# Shaping a minibinder against a putative acetyltransferase

A tyrosine flanked by two arginines stands out on one helix of our target, a putative acetyltransferase from Oscillatoria. Facing it is a helical binder of 72 residues. Every structure and outcome here is computed, and none is a laboratory measurement.

Target sequence: MIKIIQRNVTPDEADLLVKEIQGTPYIVGYSRKEWLQAENIRIAEDDNGHFMGVSLNSDFGQNWTKIAVLYVREDYRGQGVGKRLFYAAIEEAIARNRNIYTISANPVVIQMIHDLGFATFPGFFSFPENLQKHRASIYRHTLKWLTNFYRIQEIIRKHYVYKLKEDFVYAIRLV

Starting binder: DDEELRAEIRRQMRRIRRLMVRLDAMLAGQGGNEEDRAEIERLMRELFSALIEFYHLVYERRRRRRRRRRRR

The tyrosine is Tyr139, and its neighbours are Arg135 and Arg140. The site also includes Phe125 on a loop and a largely hydrophobic helical surface from Leu143 to Tyr160. Throughout, residues numbered above 100 belong to the target and the rest to the binder.

## Trial 1: R37F+F48W

On the binder's second helix, Arg37 lies against target Gln132 and Arg135, and Phe48 against Phe124 and Phe125. Compared with the start, the binder carrying R37F+F48W shows a predicted gain in affinity.

Phe37 meets Arg135, Ala136 and Tyr139, while Trp48 reaches Ile155. Binder Glu41 gains a salt bridge to Arg135, plus packing and a hydrogen bond with Tyr139. Removing a positive charge beside Arg135 may help, as may the larger ring at 48. Both mutations are carried forward.

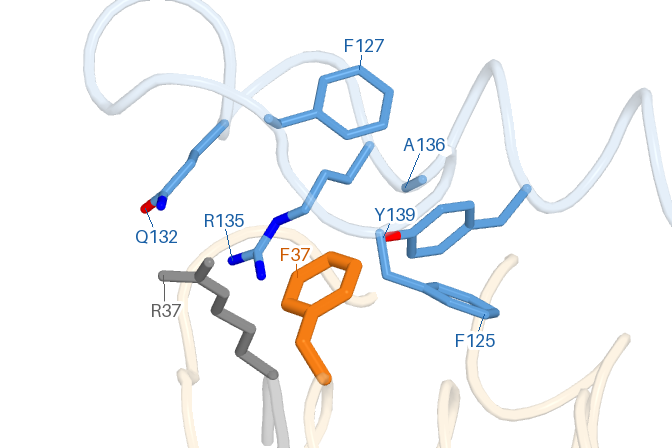
R37F, with the old side chain in gray, the new one in orange and target residues, including Arg135, Ala136 and Tyr139, in blue. Only one of the repeated predictions is pictured each time, with dashes for its possible hydrogen bonds; a bond that most other predictions lack is treated as absent in the text.

## Trial 2: D24G+E41T

Asp24, on the first helix, forms a salt bridge with target Arg140, while Glu41 engages Phe125, Arg135 and Tyr139. Under D24G+E41T, predicted affinity goes down sharply.

Gly24 only grazes Leu143, and Thr41 keeps just Phe125. The lost polar contacts may matter, and both new residues also favor helices less.

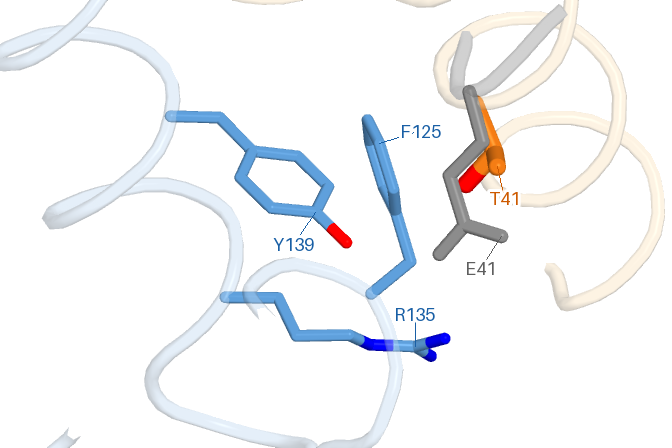
E41T beside target Phe125, Arg135 and Tyr139.

## Trial 3: E34R+E41D

Binder Glu34 and Glu41 both pair with target Arg135. For the E34R+E41D variant, the modelled strength of binding shrinks greatly.

The binder cannot be placed reliably, so there are no new contacts to interpret. Repulsion between Arg34 and Arg135 is plausible, but the shorter acid at 41 could also be responsible.

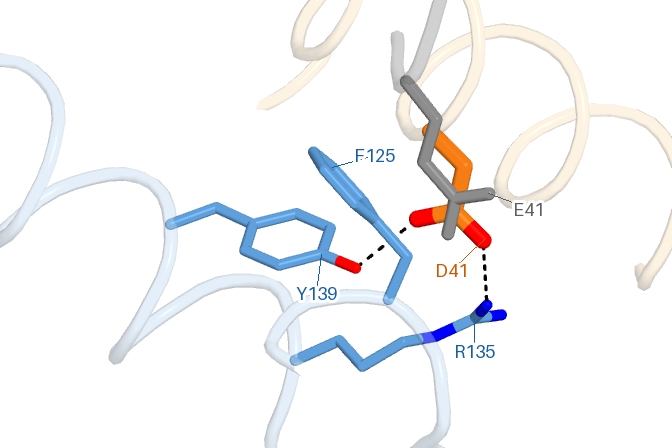
E41D with target Phe125, Arg135 and Tyr139.

## Trial 4: F37M+H56Q

Phe37 covers target Arg135, Ala136 and Tyr139, while His56 touches and hydrogen-bonds to Tyr160. Compared with the best design so far, this binder shows essentially no change in predicted affinity.

Met37 and Gln56 reproduce those contacts, suggesting that neither position needs a ring. Target Arg140 trades its Asp24 salt bridge for a backbone hydrogen bond with Leu27. Neither mutation is kept.

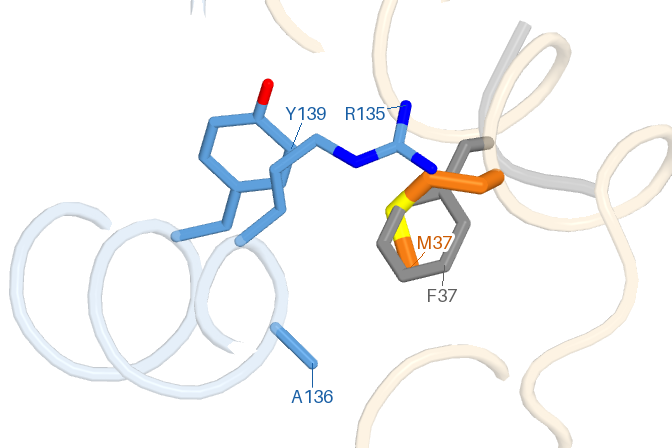
F37M beside target Arg135, Ala136 and Tyr139.

## Trial 5: M20L+L27V

On the first helix, Met20 touches target Leu143 and Thr147, and Leu27 spans Ala136, Tyr139 and Arg140. Under M20L+L27V, computed affinity goes down.

Leu20 retains only Thr147 and Val27 only Arg140, although Met44 picks up Leu143. The shorter side chains probably cover the target helix less fully.

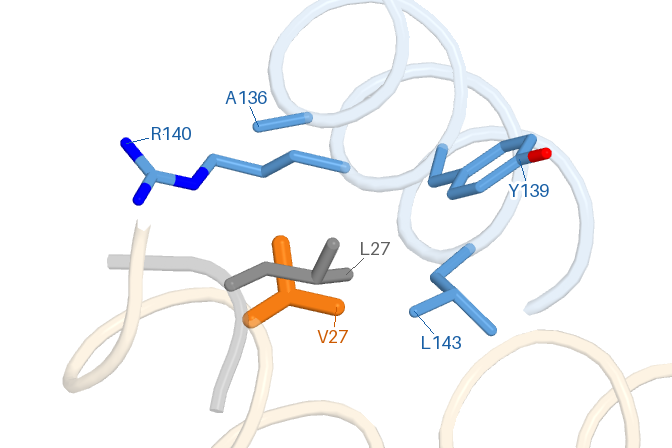
L27V among target Ala136, Tyr139, Arg140 and Leu143.

## Trial 6: E41D+R62L

Glu41 contacts target Phe125, Arg135 and Tyr139, whereas Arg62, far along the second helix, just brushes Gln153. For this variant, the predicted strength of binding shrinks greatly.

Asp41 keeps the salt bridge and hydrogen bond but loses its packing, and Leu62 makes no lasting contact. Among other shifts, Glu34 loses Arg135, Phe37 loses Tyr139, and Trp48 moves from Ile155 to Phe125. Accommodating a shorter acid may disturb the wider fit.

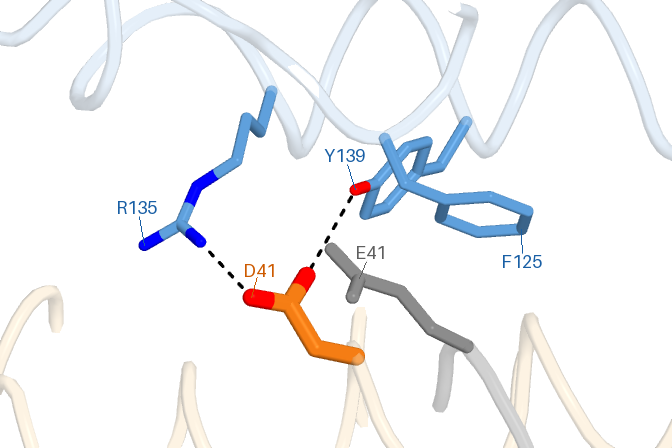
E41D near target Phe125, Arg135 and Tyr139.

## Trial 7: E41N+F54W

This pair alters Glu41, a partner of target Arg135, and Phe54, which rests on Phe149. Against the best design so far, the resulting binder shows a predicted loss of affinity.

Asn41 keeps Phe125 and the Tyr139 hydrogen bond but cannot form a salt bridge. Trp54 holds Phe149 and adds Gln153. A poorer fit at 41 may outweigh that addition, though the bulkier ring could carry its own cost.

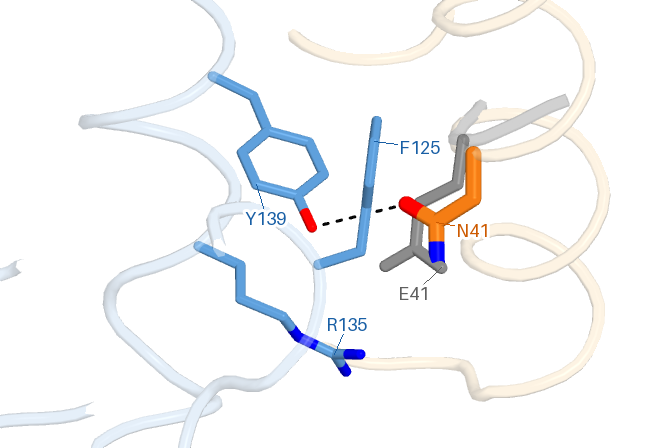
E41N beside target Phe125, Arg135 and Tyr139.

## Trial 8: E41K+Y55E

Glu41 reverses its charge beside target Arg135, while Tyr55, lying against Gln153 and Ile156, becomes an acid. Under E41K+Y55E, modelled affinity goes down.

Lys41 touches only Phe125. Glu55 meets Ile156 and Tyr160 and hydrogen-bonds to the latter's backbone. Both a positive charge near Arg135 and an acid against hydrophobic Ile156 could be unfavorable.

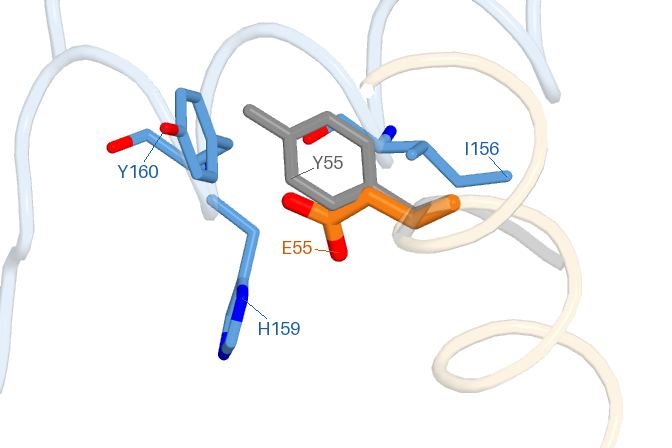
Y55E with target Ile156, His159 and Tyr160, the old binder overlaid on the new pose.

## Trial 9: D24S+A28G

Asp24 pairs with target Arg140, which Ala28 only skims. For the D24S+A28G variant, the expected strength of binding persists.

Ser24 grazes Leu143, Gly28 has no stable partner, and Leu27 gains a backbone hydrogen bond with Arg140. The Asp24 salt bridge thus looks dispensable. That casts suspicion on E41T in trial 2, although glycine at 24 may behave differently from serine. The pair is set aside.

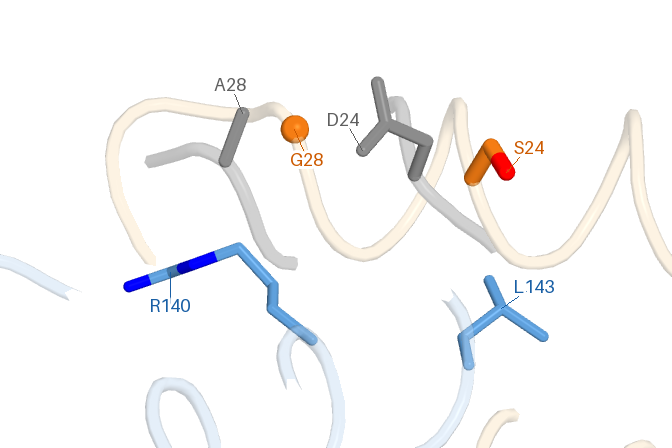
D24S+A28G near target Arg140 and Leu143.

## Trial 10: Q30S+E34G

Gln30, in the binder's loop, lightly touches target Ala136, and Glu34 pairs with Arg135. Relative to the best design so far, this binder shows about the same predicted affinity.

Neither new residue holds a contact. The Glu34 salt bridge seems to add little, as is common for charge pairs exposed to water. Neither mutation is retained.

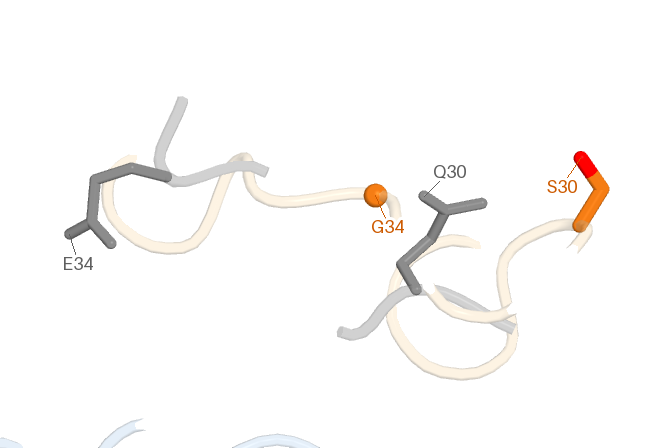
Q30S+E34G, the old binder overlaid on the new pose, with no target residue near enough to draw.

## Trial 11: L23R+M44I

Leu23 sits against target Leu143, and Met44 against Phe124, Phe125 and Tyr139. Under L23R+M44I, computed affinity goes down steeply.

Arg23 adds Thr147 and Ile44 adds Leu143, but contacts along the first helix rearrange: Met20 loses Leu143, Asp24 loses Arg140, and Leu27 loses Tyr139. A charge on a hydrophobic patch may be costly, as may a beta-branched residue within the second helix.

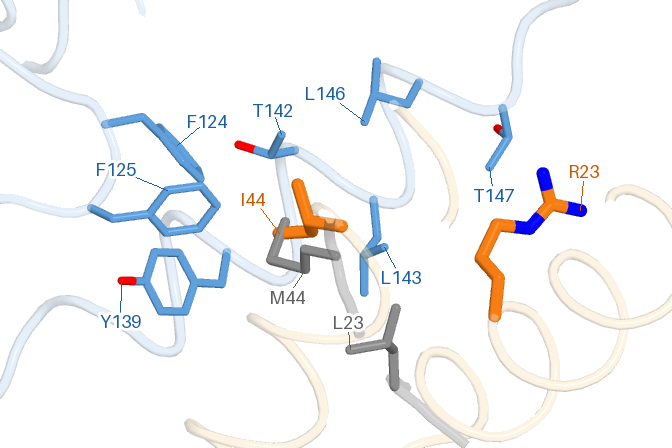
L23R+M44I among target residues including Phe124, Phe125, Tyr139, Leu143 and Thr147.

## Trial 12: E34S+R62K

Glu34 forms a salt bridge with target Arg135, and Arg62 scarcely reaches Gln153. For the E34S+R62K variant, the modelled strength of binding persists.

Neither replacement engages the target steadily, and neither is kept. This tolerance points toward E41D as the shared problem in trials 3 and 6, although different residues occupy 34 and 62 there.

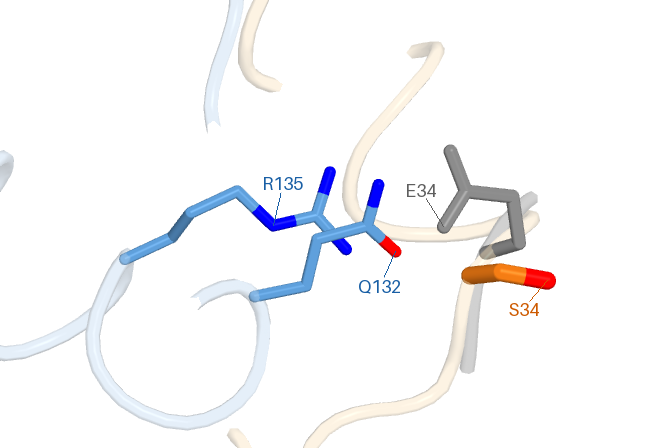
E34S near target Gln132 and Arg135.

## Trial 13: M44F+L51Q

Met44 lies among target Phe124, Phe125 and Tyr139, and Leu51 touches Ile152. Compared with the best design so far, the binder carrying M44F+L51Q shows a predicted gain in affinity.

Phe44 contacts Phe125, Tyr139 and Leu143, Gln51 stays on Ile152, and Trp48 adds Ile156. The new ring plausibly fills this hydrophobic patch better, though its effect is not isolated. Notice that Glu41 loses its contacts with Arg135 and Tyr139, so these appear inessential here. Both mutations are carried forward.

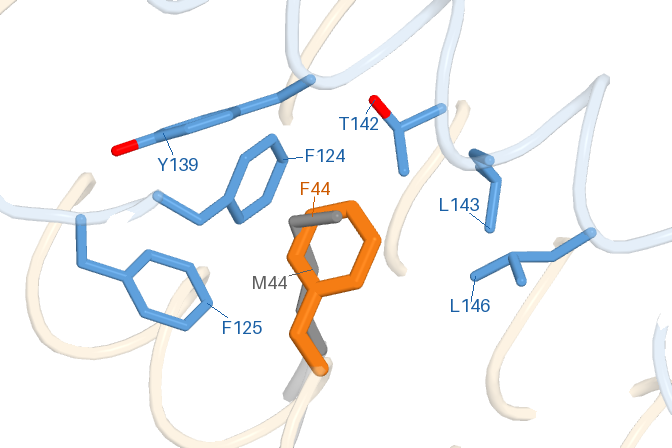
M44F among target residues including Phe124, Phe125, Tyr139 and Leu143.

## Trial 14: E41D+H56A

Glu41 now touches only target Phe125, while His56 leans on and hydrogen-bonds to Tyr160. Under E41D+H56A, predicted affinity goes down sharply.

Asp41 keeps Phe125 and gains a hydrogen bond to Tyr139, but Ala56 loses Tyr160. That loss may be the cause. However, aspartate at 41 again accompanies a large drop, which its own contacts do not explain.

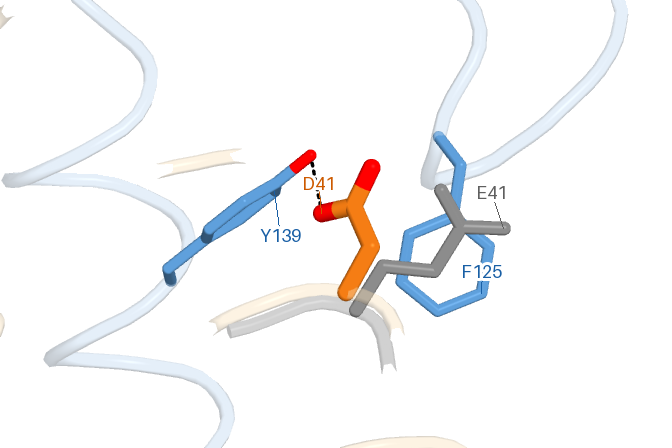
E41D beside target Phe125 and Tyr139.

## Trial 15: M20I+G32I

Met20 rests on target Leu143 and Thr147, while Gly32 in the loop has no regular partner. For the M20I+G32I variant, the computed strength of binding grows.

Ile20 keeps both contacts, and Ile32 just brushes Ala136. Such small differences explain little, though snugger packing or a less flexible loop might contribute. Both mutations are carried forward.

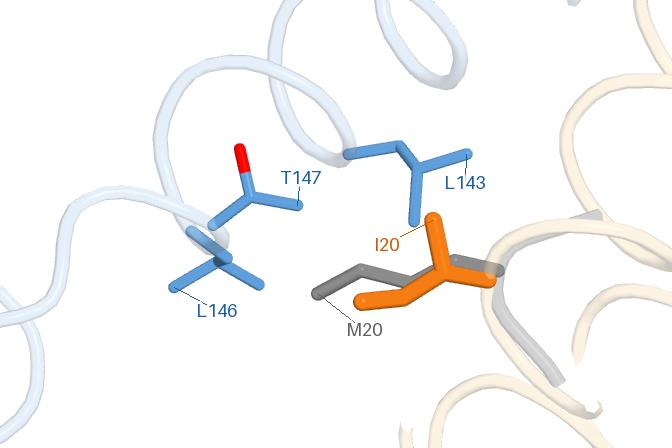
M20I with target Leu143, Leu146 and Thr147.

## Trial 16: S49A+Y55F

On the second helix, Ser49 makes no lasting contact, and Tyr55 lies on target Gln153 and Ile156. Against the best design so far, this binder shows no appreciable change in predicted affinity.

Ala49 remains unengaged, while Phe55 keeps both contacts and adds Ile152. The tyrosine hydroxyl therefore seems unnecessary. The pair is not adopted.

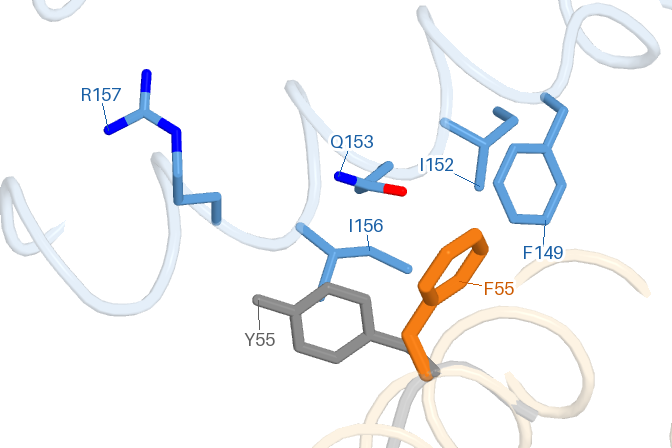
Y55F among target residues including Ile152, Gln153 and Ile156.

## Trial 17: L27I+Q51H

Leu27 spans target Ala136, Tyr139 and Arg140, and Gln51 touches Ile152. Under L27I+Q51H, expected affinity goes down.

Ile27 loses Ala136 and gains a backbone hydrogen bond with Arg140, which releases Asp24. His51 stays on Ile152, and Glu41 and Phe44 gain contacts. As with valine in trial 5, branching near the backbone may fit position 27 poorly, though His51 could contribute.

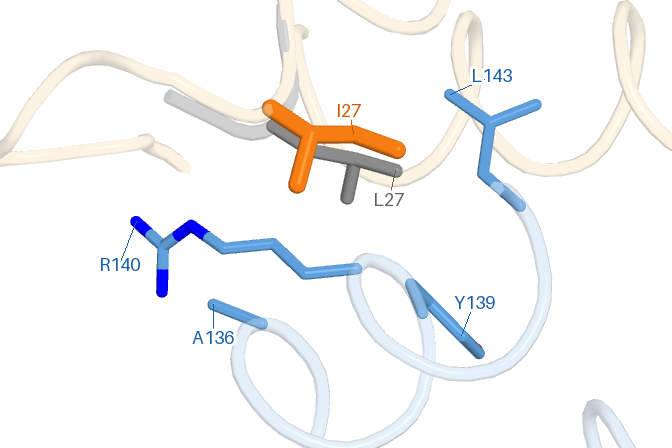
L27I among target Ala136, Tyr139, Arg140 and Leu143.

## The resulting design

The best design overall comes from trial 15 and carries M20I+G32I+R37F+M44F+F48W+L51Q. It is predicted to bind far better than the start, with a confidently modelled interface.

Final binder: DDEELRAEIRRQMRRIRRLIVRLDAMLAGQGINEEDFAEIERLFRELWSAQIEFYHLVYERRRRRRRRRRRR

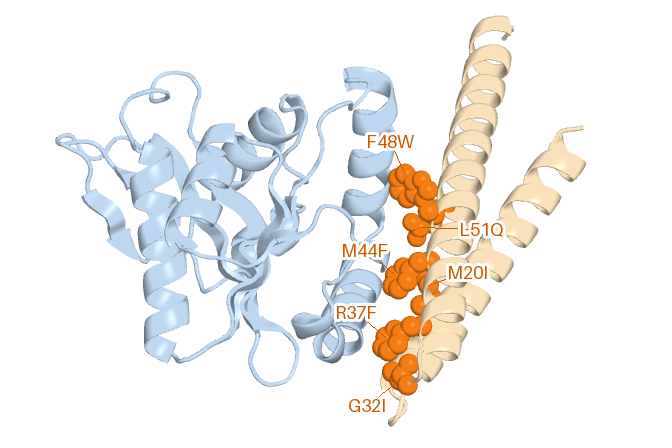
The final complex, with the target in pale blue, the binder in pale orange and side chains that differ from the start as orange spheres.

## What this target wants

The predictions favor broad hydrophobic coverage around target Phe125, Tyr139 and Leu143. The binder's first helix supplies Ile20, Leu23 and Leu27, and its second supplies Ile40, Phe44 and phenylalanine or methionine at 37. Farther along, they favor Trp48 and an aromatic ring at 55 against target Ile156, with histidine or glutamine at 56 to hydrogen-bond to Tyr160. Because the mutations come in pairs, each individual preference is an inference.

The predictions also favor keeping Glu41, since every variant replacing it fares worse, whereas the salt bridges from 24 and 34 appear optional. Changes to avoid, on the same evidence, are arginine at 23 or 34, beta-branched residues at 27 or 44, an acid at 55 and alanine at 56.